Reshaping a nanobody against an AlpA family regulator

The target is an AlpA family transcriptional regulator from unclassified Limnohabitans: MEQHITPRKALRIDSVIERTGVSKTHLYRLIQAEKFPRPVKLSERVSVWDAALVDQWLSSKFEGVKA

The starting binder is a nanobody: QVKLEESGGGLVQAGRSLRLSCAASEHDLSNYILGWFRQAPGKERESVAVIVWSSDFTSYADSVKGRFTISRDNAKKTLYLQMNSLKPEDTAVYYCAAATLVGDLEPSWGQGTQVTVSS

Computed backbone of the complex, before any changes:
């Protein structure tokens, strides 16, 4: 028996910037350093992020993960 | 790095309100996320509410939605938590926390302020 699943919310880059307050340039630096969730590519020029993963990333900043 | 000083805790009857404040020692919080956390006796510390400083994006624990409001005053570099309709299960030490979104620095934590809600 399957439970109802809340629709996933996908964020385009502008929405990711708005939510995190981090510039586009810095977000891509973080992605290259594997320090921010990678987007899913819908096409060569369209990338989207799972909103839940972005929110989990925000929360992780309080966990004190050491390098 | 960021020095955080909480105030506003105390003993309060259930159903009443309390407002916590947290003064931050950082001139530029634009790349920071701040939040309120709490730890009740015998439990792990849990997130209560967070705010992305520059964007004003907020998120709340389900247990406090509709009762608590996080906010900030950029001119005063101060974070707030308005706690309405308090319940005994809200009893905990409340901590202010700050973390940079763009670096590898450890989060900063305040010393905590006790909130005790009596029935």
């Amino acid at each position: 028996m399957e439970q109802h699943i809340t629709p996933r919310k996908a964020l385009r880059i502008d929405s990711v910037i708005e939510r995190t307050g981090v510039s586009k340039t810095h977000l891509y630096r973080l992605i290259q350093a594997e320090k921010f969730p990678r987007p899913v590519k819908l096409s060569e020029r369209v990338s989207v992020w799972d909103a839940a993963l972005v929110d989990q990333w925000l929360s992780s900043k309080f966990e004190g993960v050491k390098a | 790095q960021v020095k955080l000083e909480e105030s506003g805790g105390g003993l309060v009857q259930a159903g009443r309100s309390l407002r916590l404040s947290c003064a931050a020692s950082e001139h530029d919080l634009s790349n920071y996320i701040l939040g309120w956390f709490r730890q009740a006796p015998g439990k792990e510390r849990e997130s209560v509410a967070v705010i992305v400083w520059s964007s004003d994006f907020t998120s709340y624990a389900d247990s406090v939605k509709g009762r608590f409001t996080i906010s900030r005053d950029n001119a005063k570099k101060t974070l707030y938590l308005q706690m309405n309709s308090l319940k005994p299960e809200d009893t905990a030490v409340y901590y202010c926390a700050a973390a940079t979104l763009v670096g590898d620095l450890e989060p900063s934590w305040g010393q905590g302020t006790q909130v005790t809600v009596s029935s």

The site spans the target's helical residues Glu18 to Thr20, His26, Trp57, Leu58, Lys61 and Phe62, plus loop residues including Val22, Lys35 and Gly64. Numbering is sequential along each chain, not by an antibody scheme. All structures and binding outcomes here are computed predictions, not measurements. Substitutions are always in the binder, and each variant is compared with the parent sequence, the best design so far.

1. In CDR3, Glu106 lies against the target's Gly64 and Lys66, and Pro107 against Phe62 and Gly64. Would Glu106Tyr with Pro107Asp bind less well than the parent sequence? Yes, predicted binding is weaker, and no reliable pose emerges. Trading a rigid, nonpolar ring for a charge beside Phe62 may be costly, but either substitution could be responsible.

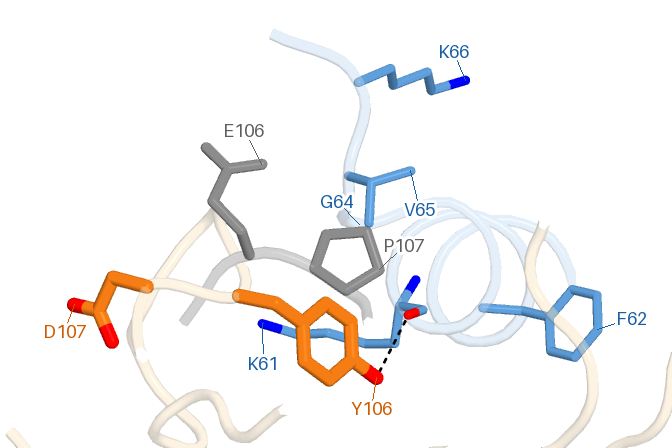
Glu106Tyr and Pro107Asp near the target's Phe62, Gly64 and Lys66, with old side chains gray, new ones orange and target residues blue. Each close-up shows one of several predicted models, with close polar atoms joined by dashes; only those that persist from model to model count as bonds in the text.

2. Ala98 in CDR3 only grazes the target's Phe62. Is Ala98Pro likely to gain or lose affinity? It is predicted to lose a great deal, with no convincing placement. Proline restricts the backbone and removes an amide hydrogen, which may distort the base of the loop.

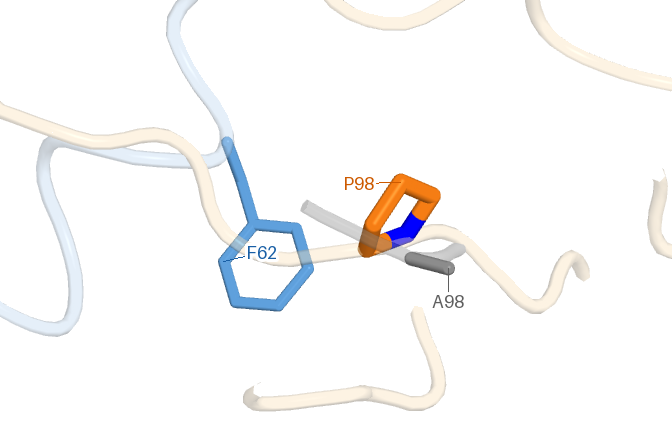
Ala98Pro, laid onto the parent's pose, beside the target's Phe62.

3. Val52 in CDR2 rests on the target's Thr20 and Leu58. Would you expect Val52Trp to loosen the binder's hold? Yes, the modelled hold loosens greatly and the pose becomes uncertain. The large indole probably cannot fit where valine sits.

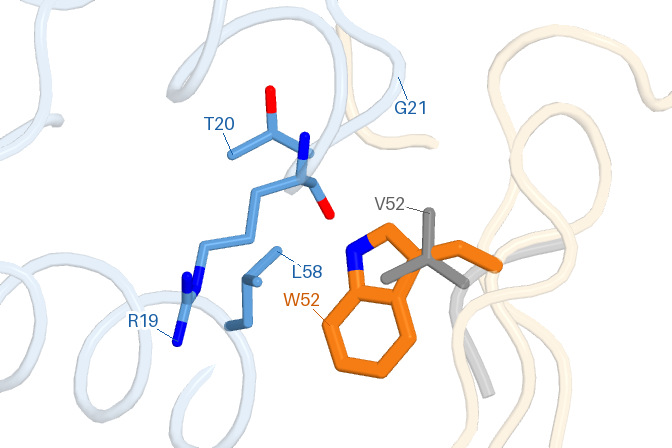
Val52Trp near the target's Thr20 and Leu58.

4. Ser55 in CDR2 hydrogen-bonds to the target backbone at Glu18 and Arg19, while Leu101 in CDR3 nestles against Val22, Trp57 and Leu58. True or false: Ser55Asp with Leu101Phe strengthens binding? False; predicted binding is far weaker, without a dependable pose. Aspartate may repel backbone carbonyls, or phenylalanine may crowd its pocket.

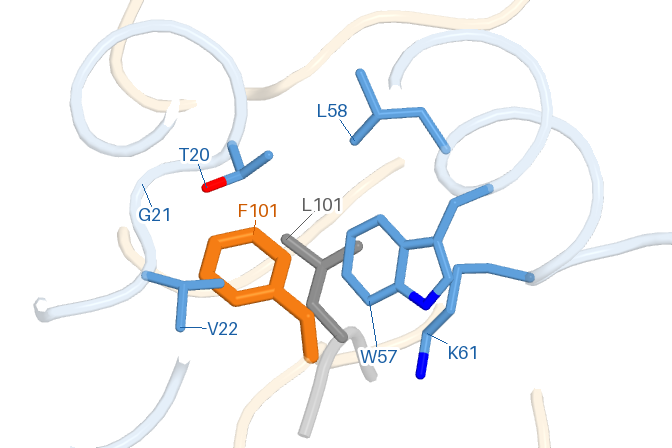
Leu101Phe among the target's Val22, Trp57, Leu58 and Lys61.

5. In CDR3, Thr100 brushes the target's Lys61, and Val102 meets Val22 and His26. Would dropping Thr100His with Val102Ile mean missing a better binder? Yes, the pair is predicted to bind better and enters the parent sequence. Both residues keep the same partners, while Leu101 gains a backbone hydrogen bond to Lys61 and loses touch with Leu58. The loop may settle more favorably, though this variant cannot show which substitution helps.

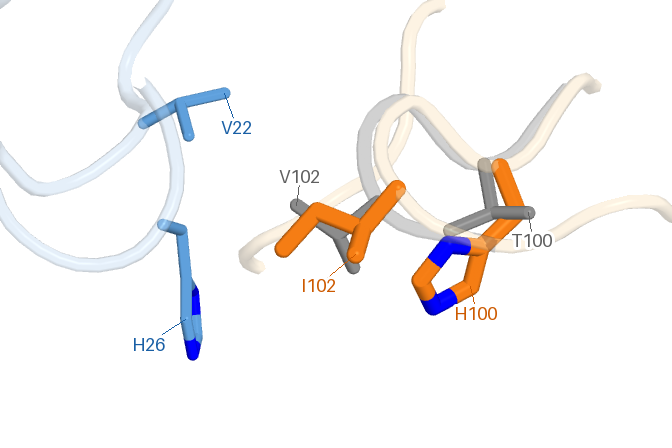
Val102Ile and Thr100His, with the target's Val22 and His26.

6. Ser54 in CDR2 hydrogen-bonds to the backbone of the target's Gly21. Would Ser54Gly bind less well? No, about as well in the prediction, so the parent sequence stands. Glycine makes no lasting contact, suggesting that the bond contributes little.

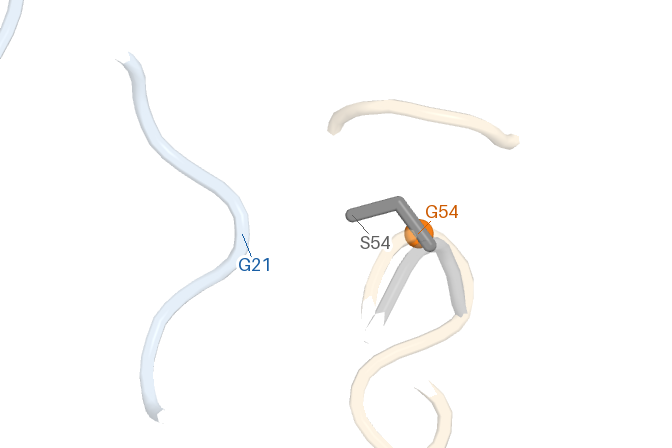
Ser54Gly beside the target's Gly21.

7. Ile102 sits on the target's Val22 and His26. Is Ile102Tyr likely to gain or lose affinity? A large loss is predicted. Tyrosine keeps both partners and reaches Leu30, and binder Ile33 meets Lys61, but Glu106 loses a hydrogen bond to the target's Val65 backbone. The ring may be awkward in this pose despite touching more.

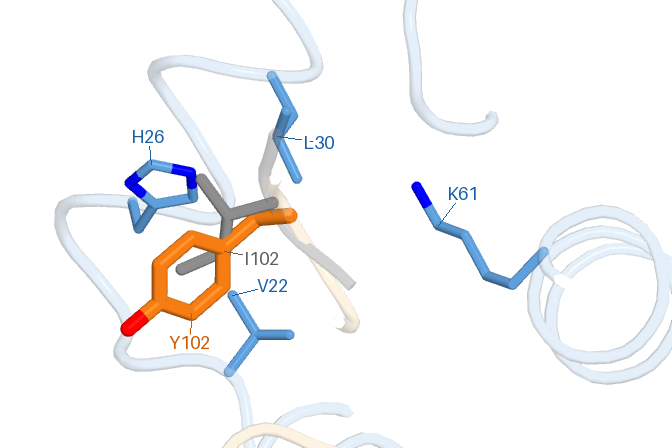
Ile102Tyr with the target's Val22, His26, Leu30 and Lys61.

8. Phe57 in CDR2 covers the target's Arg19 and Leu58. Would you expect Phe57Asp to loosen the hold? Yes, sharply in the model, which finds no trustworthy pose. Aspartate could in principle pair with arginine, but this spot apparently needs a broad nonpolar face.

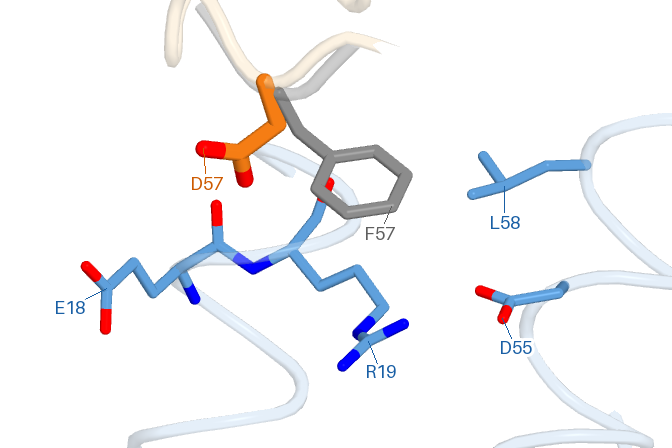
Phe57Asp, laid onto the parent's pose, near the target's Arg19 and Leu58.

9. Ser55 bonds to the target backbone at Glu18 and Arg19, and Ile102 touches Val22 and His26. True or false: Ser55Glu with Ile102Tyr strengthens binding? False; predicted binding is essentially unchanged, and the pair is not kept. The binder shifts, with Glu55 hydrogen-bonding to the target's Ser23 and His26. Tyr102 bonds to His26, lies along Arg29 and Leu30, and makes a backbone hydrogen bond with Lys35. The new pose seems to accommodate tyrosine, while giving up some packing on Thr20, Leu58 and Phe62.

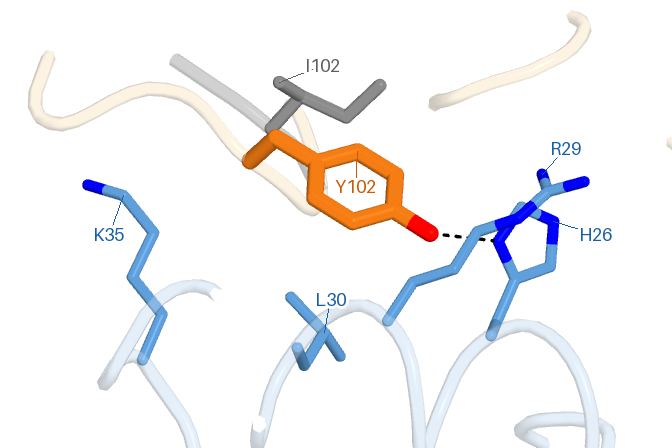
Ile102Tyr, with the old binder laid onto the new pose, near the target's His26, Arg29, Leu30 and Lys35.

10. Val52 contacts the target's Thr20 and Leu58. Would dropping Val52Leu mean missing a better binder? No, predicted binding declines steeply and the pose is unresolved. As with tryptophan, extra reach seems the problem, even with just one added carbon.

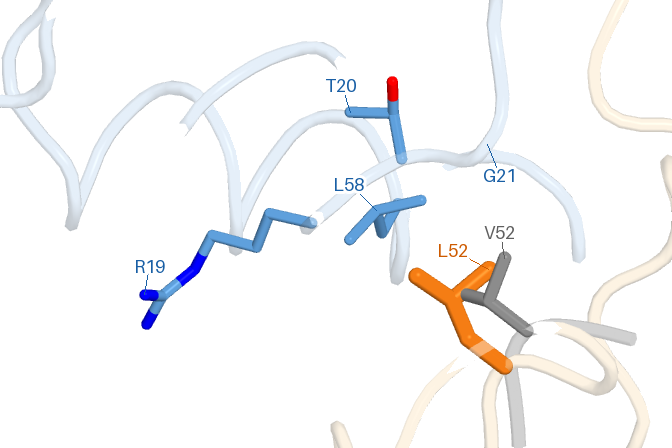
Val52Leu near the target's Thr20 and Leu58.

11. Gly103 in CDR3 has no stable contact with the target. Would Gly103Glu bind less well? No, it is predicted to bind better and joins the parent sequence. Glutamate makes no stable contact either, so contacts do not explain the gain. Replacing glycine may steady the loop.

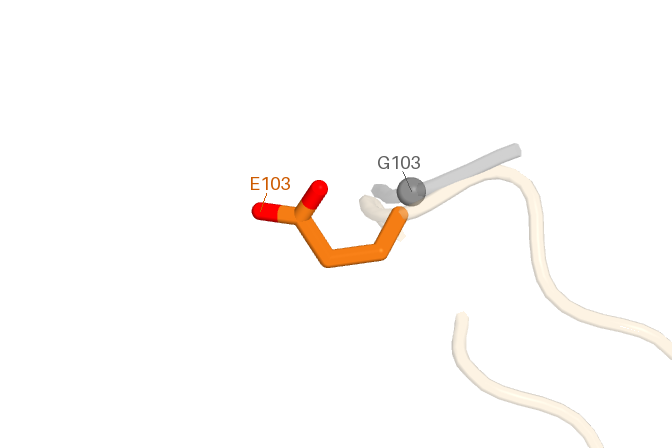
Gly103Glu, with no target residue close enough to be drawn.

12. Ile102 lies against the target's Val22 and His26. Is the reversion Ile102Val likely to gain or lose affinity? Likely neither; predicted affinity holds, and isoleucine stays. Valine keeps both partners, and binder Asp104 adds packing against Lys35. Isoleucine's extra carbon seems unimportant, hinting that His100 mattered more in variant 5, although the background now differs.

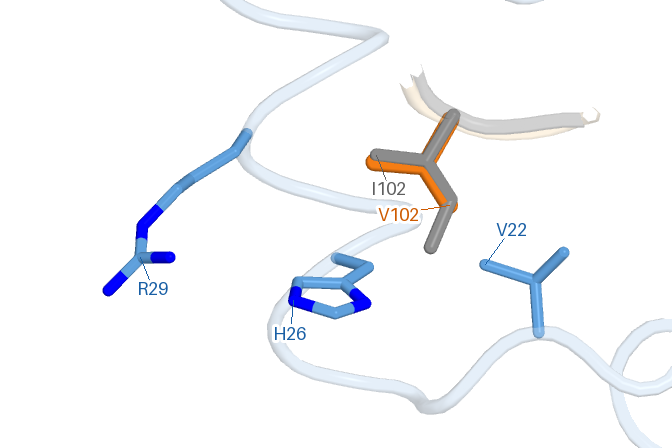
Ile102Val with the target's Val22, His26 and Arg29.

13. In CDR3, Asp104 forms a salt bridge with the target's Lys35 and touches Val65, while Glu106 lies on Gly64 and Val65 and bonds to the Val65 backbone. Would you expect Asp104Glu with Glu106Tyr to loosen the hold? Yes, the modelled hold loosens. Glu104 preserves the salt bridge but leaves Val65, Tyr106 retains only packing on Val65, and Ser55 loses its bond to Arg19. The lost hydrogen bonds may matter, but neither substitution is tested alone.

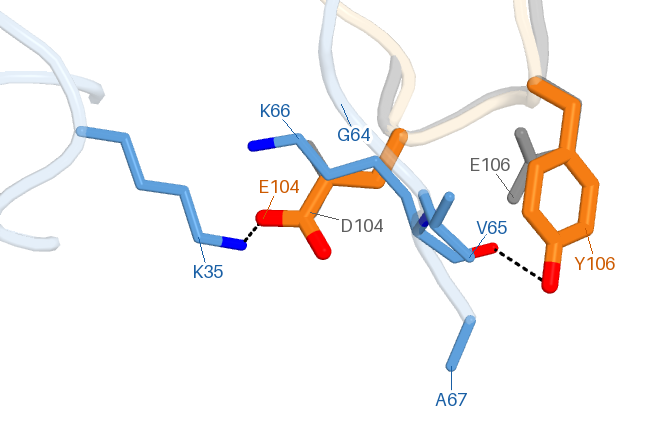
Glu106Tyr and Asp104Glu near the target's Lys35, Gly64 and Val65.

14. Val52 sits against the target's Thr20 and Leu58. True or false: Val52Pro strengthens binding? True; predicted binding improves, and proline enters the parent sequence. It touches only Thr20. Binder Phe57 trades Leu58 for Glu18, and the hydrogen bonds from Ser55 to Arg19 and Leu101 to Lys61 disappear. Contacts alone do not explain the gain, but compact proline may stiffen CDR2 without the crowding suspected for leucine and tryptophan.

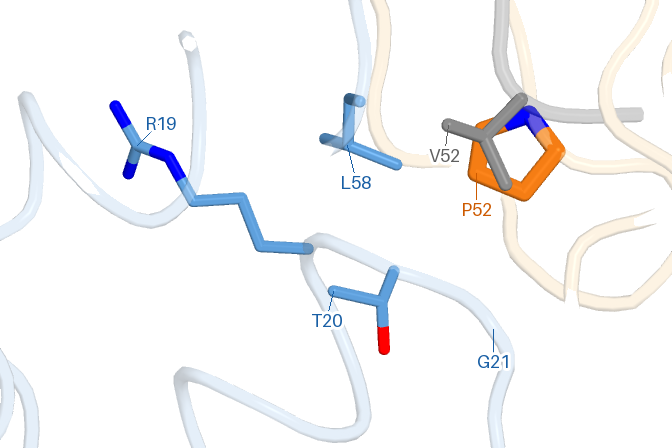
Val52Pro near the target's Thr20 and Leu58.

15. Ile102 meets the target's Val22 and His26, and Glu106 holds Gly64 and Val65. Would dropping Ile102Leu with Glu106Arg mean missing a better binder? No, predicted binding is about the same, so the parent sequence stands. Leu102 exchanges Val22 for Leu30, Arg106 keeps only packing on Val65, and Leu101 regains its bond to Lys61. These changes may offset one another, and an acid at 106 appears dispensable.

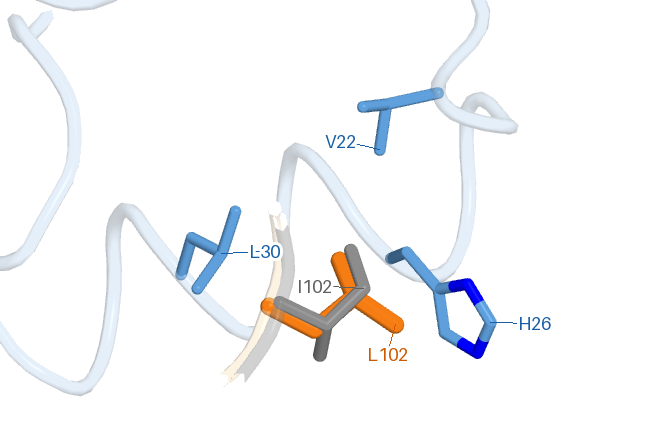
Ile102Leu with the target's Val22, His26 and Leu30.

16. Ser55 now bonds only to the target's Glu18 backbone, and Leu105 in CDR3 skims Val65. Would Ser55Val with Leu105Tyr bind less well? No, about as well by prediction, and neither is kept. Val55 packs against Glu18 and Gly21, Phe57 leaves Glu18, and Tyr105 finds no steady partner. Packing may compensate for the serine's hydrogen bond.

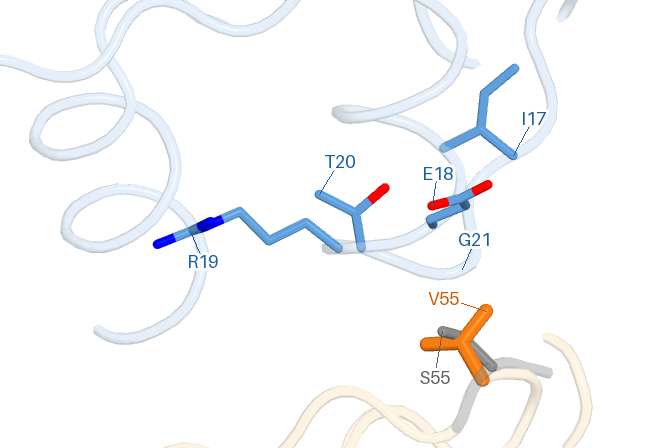
Ser55Val near the target's Glu18 and Gly21.

The best design carries Val52Pro, Thr100His, Val102Ile and Gly103Glu. It is predicted to bind far better than the start, with a confidently modelled interface: QVKLEESGGGLVQAGRSLRLSCAASEHDLSNYILGWFRQAPGKERESVAVIPWSSDFTSYADSVKGRFTISRDNAKKTLYLQMNSLKPEDTAVYYCAAAHLIEDLEPSWGQGTQVTVSS

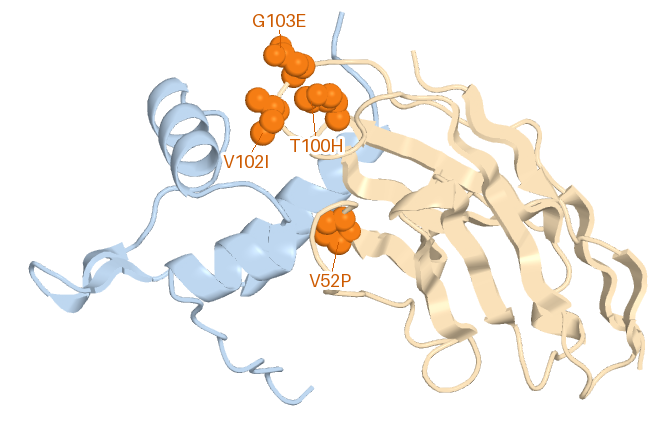
The final complex, with the target pale blue, the binder pale orange and side chains that differ from the start as orange spheres.

What does this target want from a binder? The predictions favor a nonpolar surround for its Phe62, supplied by binder Ile33, Phe37, Val50, Ala97, Ala99 and Pro107, with Leu101 against the target's Val22 and Trp57. Most of these positions are never varied, so their roles rest on modelled contacts. Position 52 favors a compact residue against Thr20, with proline the best tried, and position 57 favors phenylalanine over aspartate against Arg19. Position 102 accepts aliphatic side chains beside His26.

Around this core, the predictions favor retaining His100 and Glu103, and an acid at 104 pairs with the target's Lys35. The polar contacts at 54, 55 and 106 look replaceable in some combinations. They argue against larger side chains at 52, proline at 98 and tyrosine at 102 on its own, and against the pairs Asp55 with Phe101, and Tyr106 with either Asp107 or Glu104.